# Minibinder design against a Paenibacillus methyltransferase domain-containing protein

This site on the Paenibacillus methyltransferase domain-containing protein posed a mixed chemical problem: an exposed strand edge offered backbone hydrogen bonds, while a nonpolar patch beside it was bordered by positive charges. All structures and binding effects here were computed, not measured, and may be mistaken.

Target: MNHFGEARKQETEYHEVFYRETELFTPGTWLAKPVKTVMNLLQDFTQGEPIHVLDLGCGVGRNSIPIAQVVKPAGGSVVCVDLLPIATQKLEQYANQYEVQSVIQPVVADVEHYEIAQHAYDYIVACSCLEHVSNLAAFQAVVKRMIRGTREQGINCILINTEVVEYDMELDEQRPGVIELPLKTDETIHLLKELYRDWDIRIVRVIPQCIAEKKNGRAIEFRGNWLTFAAQQRISHSEDNQL

Starting binder: MKKKRKKIKIKIKRDGIYLTVYAYKDDDGELQVRVYSDQRIDAAEVFLDIMDDFLDGDPDDVLDILDDLLDEFEDEDDIEIEIEDDNLYIRIKR

Co-folded model of the target and the binder:
């Protein structure tokens, strides 16, 4: 059974319909606001200097657009990567609407295969992104590219649903969630701490969440652990901290 | 084991958002926070964002404050927090 192919198909179909039907920043939706943690970490960078940002799995820009508004005055940039052409098309439309098109660079790509330029970014965000790659080796490879792509004192922020399950409320049954890469919370934290062992770990936060929805006319409950992980690269003037 | 140890229940009604949040200490004494939504949203992040508006702080401060509140009140007291628009109400239930 091809779990990855089935999960990828369902996620793609859902998001294509959702992006077509839902306006950016609509209250009561996923798109209502940027993620607070993502915006708070952005404030750690020196104002008045260009900040270069990579947003992996950007969707229609609910983080990318607010980030672009912050970095535009000093001439920063936001490279916005998403698998879905409709997502980046909408992102371009919103970038024009919010007058940030000059700092937004949309990219249609699969994050699993996307090459990240070495030492190019101050800030790399992967929000609801890495649990959608094909396997754990791919997860590690993407994170390693993020690490190599980050400048001195740069920050990586990773937000992931782990322990994803579905609960069918009509059948009173729990079953595996439909997610490309089923991740266990503690194993994921351990792996990220190992990959970022030479960085300063800024955030490790886990919040269980339960979200009611309908799927094929059935009442279900999406359950997952919302893991937020953030790390900041150290200054390399002490010669010992080379990777 | 009986299910009743002290807990904080937070009901949020704000900007078309409805959340129910429970905070309690588990058997190991560690803070547990669970966020429920009947809307398809980033429920955990929306919770942190809303609470941060009232605490004027960092999302991590929200969890620390809940942890501290659970330490300060008697084991049998439940705390209900209700956020409606820009107003915050706190009740202690015995």
């Amino acid at each position: 059974m091809n779990h990855f192919g089935e999960a990828r198909k369902q996620e793609t179909e859902y998001h294509e319909v959702f992006y077509r039907e839902t306006e950016l920043f609509t209250p009561g939706t996923w798109l209502a606001k940027p993620v607070k943690t993502v915006m708070n970490l952005l404030q750690d960078f020196t104002q008045g200097e260009p900040i270069h940002v990579l947003d992996l799995g950007c969707g229609v820009g609910r983080n990318s657009i607010p980030i672009a508004q912050v970095v535009k005055p000093a001439g920063g940039s936001v490279v916005c990567v998403d698998l879905l052409p409709i997502a980046t098309q909408k992102l371009e439309q919103y970038a024009n609407q919010y007058e940030v098109q000059s700092v937004i660079q949309p990219v249609v790509a699969d994050v699993e295969h996307y090459e990240i330029a070495q030492h190019a970014y101050d800030y790399i965000v992967a929000c609801s992104c890495l649990e959608h790659v094909s396997n754990l080796a791919a997860f590690q490879a993407v994170v390693k590219r993020m690490i190599r792509g980050t400048r001195e004192q740069g920050i990586n922020c990773i937000l992931i649903n782990t322990e994803v399950v579905e609960y069918d409320m009509e059948l009173d049954e729990q079953r595996p969630g439909v997610i490309e890469l089923p991740l266990k919370t503690d194993e994921t934290i351990h792996l990220l701490k190992e990959l970022y062992r030479d960085w300063d770990i800024r955030i490790v936060r886990v919040i269980p969440q339960c979200i009611a929805e309908k799927k094929n006319g059935r009442a279900i409950e999406f359950r997952g652990n919302w893991l937020t992980f953030a790390a900041q690269q150290r200054i390399s003037h002490s010669e010992d901290n080379q990777l | 084991m009986k299910k009743k140890r002290k807990k904080i229940k937070i009901k949020i009604k704000r900007d078309g958002i409805y959340l129910t949040v429970y905070a309690y200490k588990d058997d190991d004494g560690e803070l547990q926070v669970r966020v429920y939504s009947d809307q398809r949203i980033d429920a955990a992040e929306v919770f942190l964002d809303i609470m941060d508006d009232f605490l004027d702080g960092d999302p991590d401060d929200v969890l620390d404050i809940l942890d501290d509140l659970l330490d300060e009140f008697e084991d049998e007291d439940d705390i209900e927090i209700e956020i409606e628009d820009d107003n915050l109400y706190i009740r202690i239930k015995r």

The 94-residue binder paired its third strand with the target's edge and laid its first helix across the patch. It served as the first reference, the design that each variant was built on and compared with.

1. Binder Ala44 to Pro came with Asp53 to Arg, both in the first helix. Ala44 had touched target Ile207 and Trp226 and made a backbone hydrogen bond to Gln209; Asp53 had no steady partner. The pair left predicted binding about the same. Proline packed against all three target residues, but binder positions 43 and 44 lost their bonds to Gln209, and Arg53 approached like-charged target Lys33. Gains and costs may have cancelled.

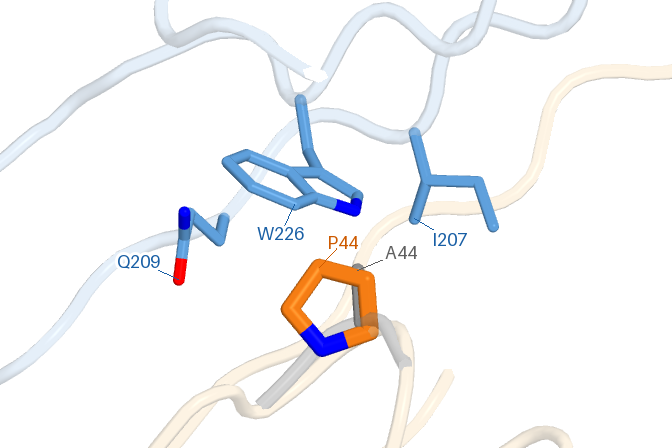
Ala44 to Pro (old side chain gray, new orange) with target Ile207, Gln209 and Trp226 (blue). The close-ups each come from a single predicted structure, whose polar contacts are dashed; the discussion ignores those that don't recur across predictions.

2. Binder Ile41 to Val came with Phe73 to Leu, both in loops. Ile41 had rested against target Gly28 and Thr29; Phe73 had no lasting contact. This variant was predicted to bind about as strongly as the reference. The shorter valine kept only Thr29, while binder Val35 gained packing with target Ile207.

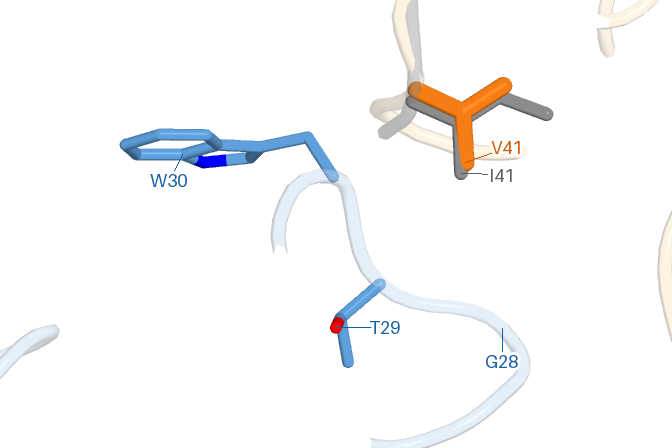
Ile41 to Val with target Gly28, Thr29 and Trp30.

3. Binder Ala43 to Gln accompanied Glu45 to Asp in the first helix. Ala43 had contacted target Gln209 and Ile211; Glu45 had contacted target Val35 and Trp226 and formed a salt bridge with Arg205. Predicted recognition was far poorer, and no reliable binding arrangement emerged. Crowding at 43 or shortened reach at 45 could have been responsible.

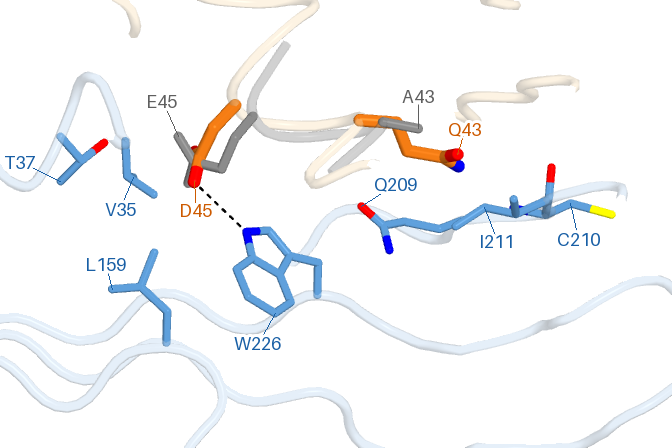
Glu45 to Asp and Ala43 to Gln with target Val35, Thr37, Leu159, Gln209, Ile211 and Trp226.

4. Binder Arg14 to Glu reversed a first-strand charge that had no steady target contact. The change left the modelled interaction essentially alone. Glutamate found no partner either, which probably explained the indifference.

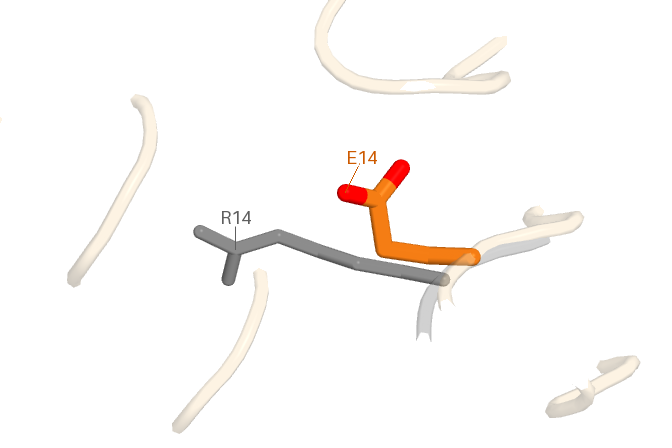
Arg14 to Glu, with no target residue near enough to draw.

5. Binder Arg40 to His replaced a loop residue that hydrogen-bonded to target Tyr14 and paired with Glu213. Predicted affinity roughly matched the reference. Histidine hydrogen-bonded to target Tyr14, Trp30 and Glu213, perhaps offsetting the lost salt bridge.

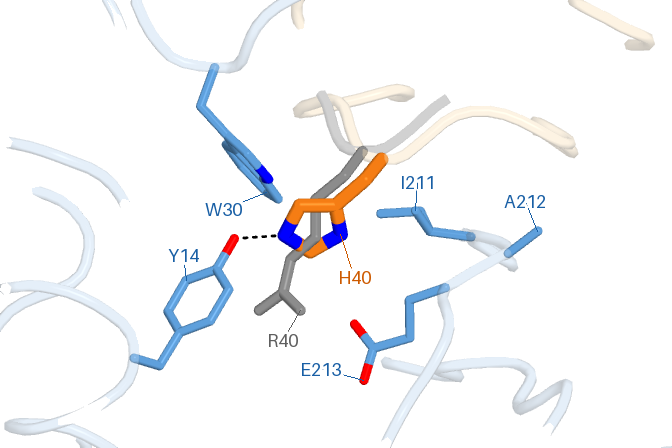
Arg40 to His with target Tyr14, Trp30 and Glu213.

6. Binder Tyr36 to Trp enlarged a third-strand ring lying against target Cys210. Computed recognition was about equal to that of the reference. Tryptophan kept the packing and added a hydrogen bond to target Glu221, suggesting that either ring sufficed.

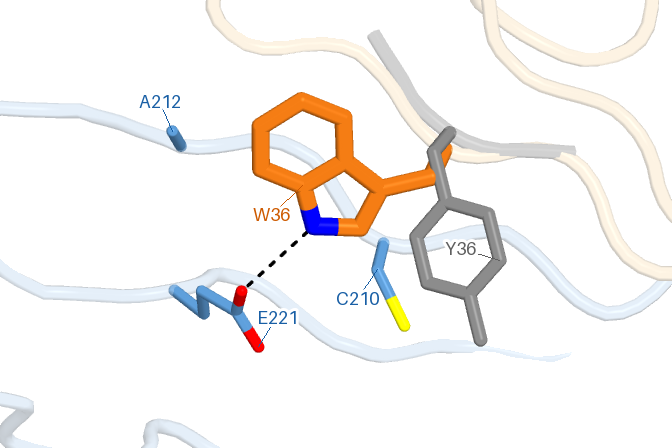
Tyr36 to Trp with target Cys210, Ala212 and Glu221.

7. Binder Ala43 to Lys came with Asp49 to Glu. Ala43 had sat against target Ile211, and first-helix Asp49 had formed salt bridges with target Lys33 and Lys36. The pair greatly weakened the predicted interaction, leaving no dependable placement. Alongside variant 3, this suggested little room at 43, although neither variant isolated that change.

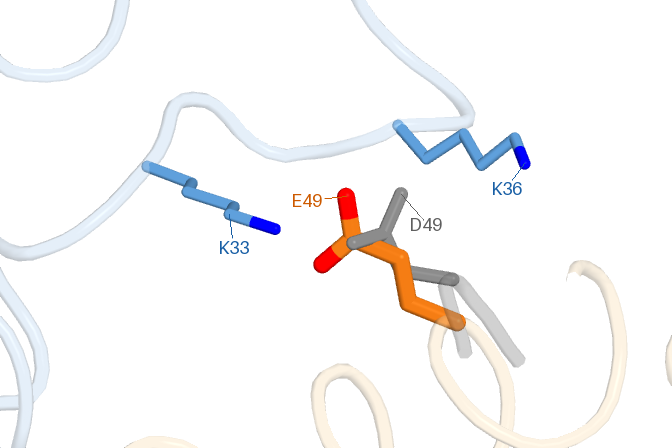
Asp49 to Glu with target Lys33 and Lys36.

8. Binder Asp42 to Glu lengthened a loop acid paired with target Arg62. This variant was expected to bind about as strongly as the reference. The salt bridge persisted, so either length apparently delivered the charge.

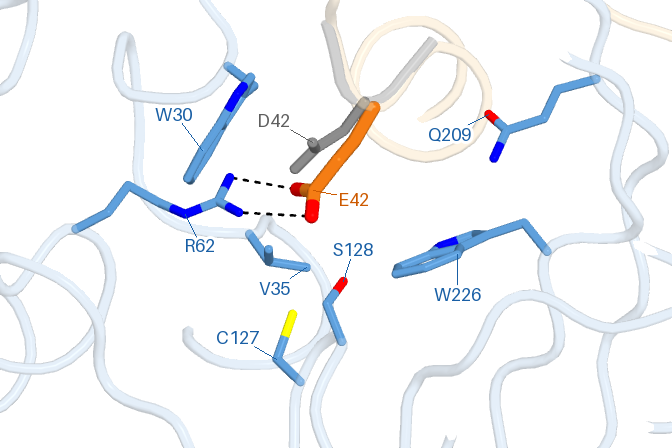
Asp42 to Glu with target Trp30, Arg62, Ser128 and Trp226.

9. Binder Ser37 to Ile altered a third-strand residue whose backbone bonded to target Cys210 and Ala212. Predicted recognition was poorer. Those bonds survived and isoleucine added packing against target Ile211, so the contacts did not explain the loss.

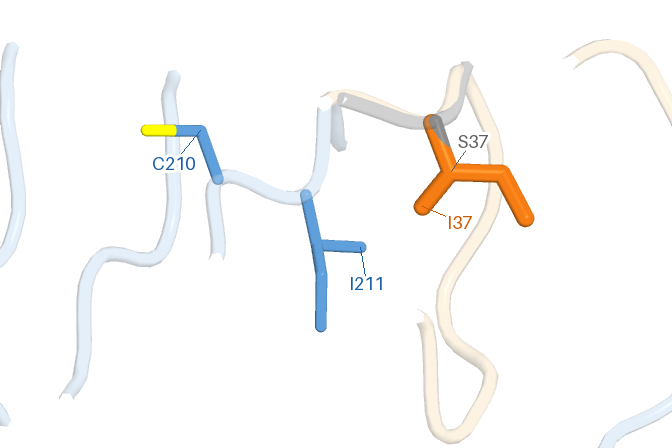
Ser37 to Ile with target Cys210 and Ile211.

10. Binder Gln39 to Lys came with Ala44 to Pro. Loop residue Gln39 had only grazed target Gly28, Ile211 and Ala212; Ala44 had contacted target Ile207, Gln209 and Trp226. The pair strengthened the predicted interaction, and this variant became the reference. Lysine remained peripheral, while proline again traded backbone bonds for packing against Gln209. Binder Ile17 and Asp52 gained packing with target Gly28 and Lys36, respectively. Proline may have stiffened the helix start, a benefit possibly masked by Arg53 in variant 1, but neither change was tested alone.

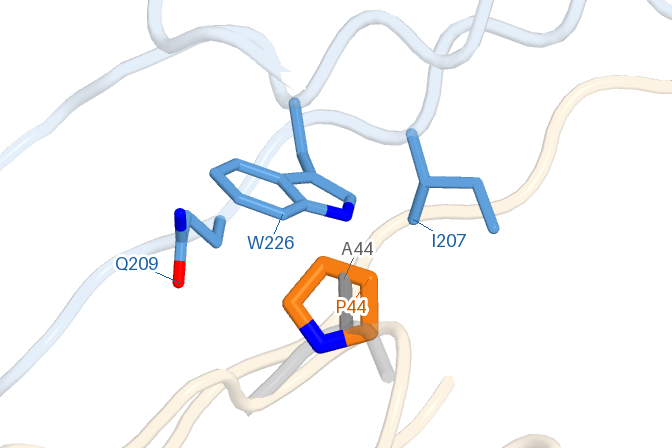
Ala44 to Pro with target Ile207, Gln209 and Trp226.

11. Binder Glu45 to Asp accompanied Leu63 to Ala in the second helix. Both old residues had engaged target Arg205, and Glu45 also hydrogen-bonded to target Thr37 and Trp226. This variant was predicted to bind far more weakly. Aspartate kept Trp226 but lost Thr37, and binder positions 45, 60 and 63 all lost Arg205. The shorter side chains probably undid that cluster.

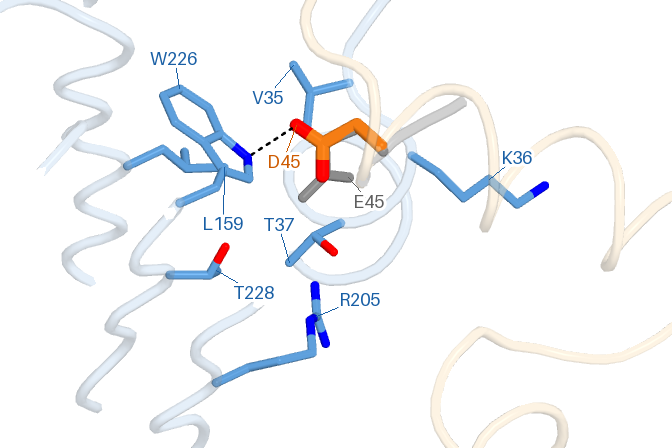
Glu45 to Asp with target Val35, Thr37, Arg205 and Trp226.

12. Binder Arg34 to Asn came with Glu45 to Met. Third-strand Arg34 had leaned on target Pro208, while Glu45 had bonded to target Thr37, Arg205 and Trp226. Modelled recognition was far poorer, with no trustworthy complex. Methionine's lack of a carboxylate was a plausible cause, though Asn34 may have contributed.

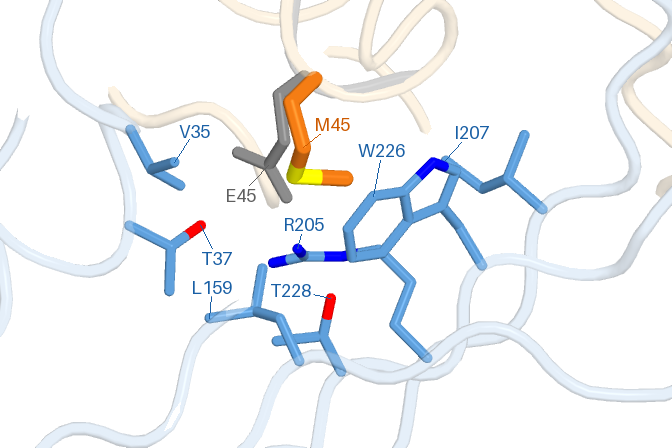
Glu45 to Met with target Val35, Thr37, Arg205 and Trp226.

13. Binder Ser37 to Tyr accompanied Leu48 to Asp. Ser37 had paired with target Cys210 and Ala212; first-helix Leu48 had covered target Arg205 and Ile207. The pair sharply weakened predicted binding, and the binder could not be placed reliably. Bulk at the strand edge or charge beside nonpolar surface may have been to blame.

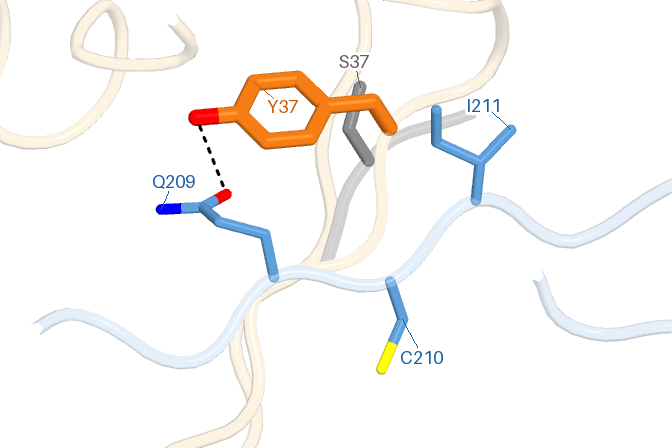
Ser37 to Tyr with target Gln209, Cys210 and Ile211.

14. Binder Ile41 to Val, now alone, trimmed a side chain touching target Thr29. This variant was predicted to bind more strongly and became the reference. Valine kept Thr29, and binder Ala43 regained its backbone bond to target Gln209, although binder Leu48 lost its packing. The loop may have settled better; variant 2 had differed in carrying Leu73 and lacking Lys39 and Pro44.

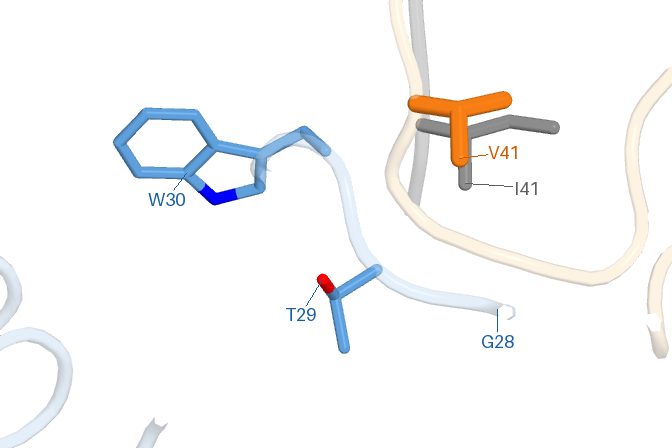
Ile41 to Val with target Gly28, Thr29 and Trp30.

15. Binder Lys39 to Met came with Asp58 to Glu, both in loops. Lys39 had brushed target Gly28, Ile211 and Ala212, and Asp58 had skimmed target Asn40. Predicted recognition was poorer. Methionine took over target Thr29 from binder Val41, Glu58 had no steady partner, and binder Glu45 lost its hydrogen bond to target Trp226. These shifts may have caused the decline.

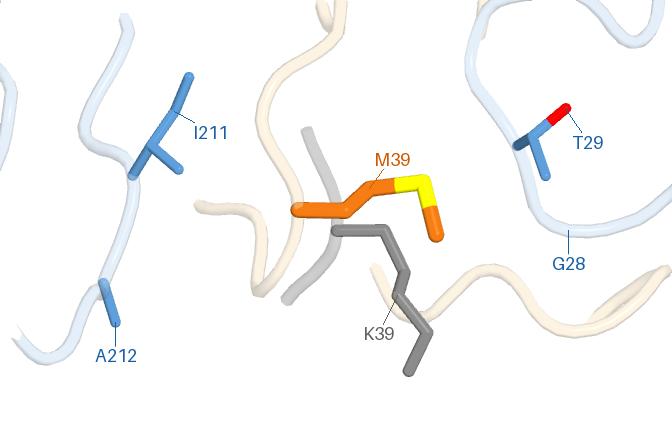
Lys39 to Met with target Gly28, Thr29, Ile211 and Ala212.

16. Binder Arg34 to Thr accompanied Asp60 to Glu. Arg34 had touched target Pro208, and second-helix Asp60 had paired with target Arg205. The changes left predicted binding about the same, probably because both contacts survived.

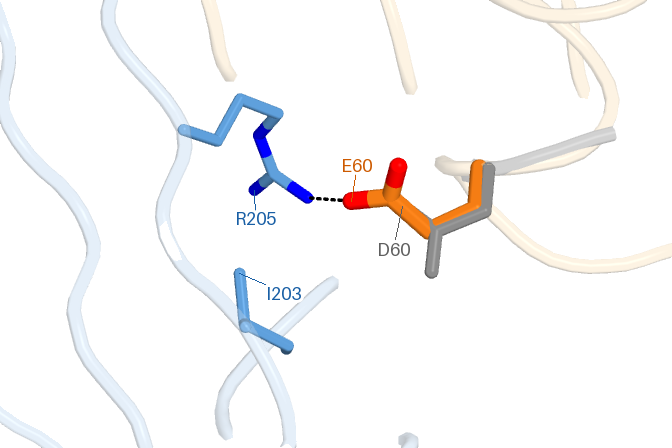
Asp60 to Glu with target Ile203 and Arg205.

The best design was variant 14, carrying Gln39 to Lys, Ile41 to Val and Ala44 to Pro. It was predicted to bind far better than the start, with a confidently modelled interface.

Final binder: MKKKRKKIKIKIKRDGIYLTVYAYKDDDGELQVRVYSDKRVDAPEVFLDIMDDFLDGDPDDVLDILDDLLDEFEDEDDIEIEIEDDNLYIRIKR

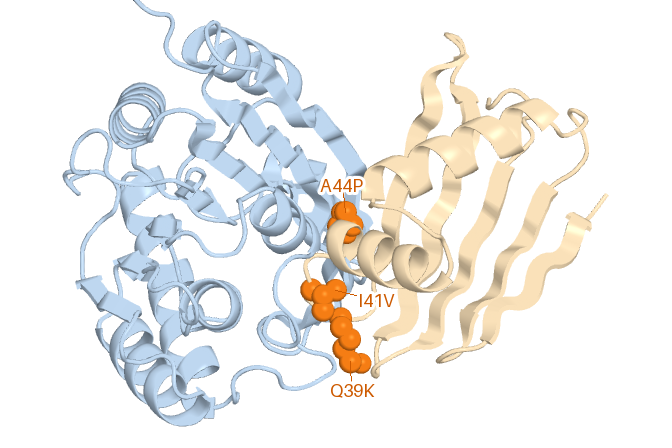
The final complex, with the target pale blue, the binder pale orange and changed side chains as orange spheres.

The predictions favored backbone pairing of binder Val35 and Ser37 with target Pro208, Cys210 and Ala212, with an aromatic ring retained at binder position 36. They favored binder Val41 against target Thr29 and, together with Lys39, binder Pro44 against target Ile207, Gln209 and Trp226. Binder acids answered the positive border: position 42 met target Arg62, 49 and 52 met target Lys36, and 45 and 60 met target Arg205. Either acid served at 42 and 60, whereas 45 appeared to need glutamate's charge and reach. The predictions disfavored bulk at binder position 37 and, on evidence from paired changes only, enlarging Ala43, replacing Glu45, putting methionine at 39, or giving up the leucines at 48 and 63.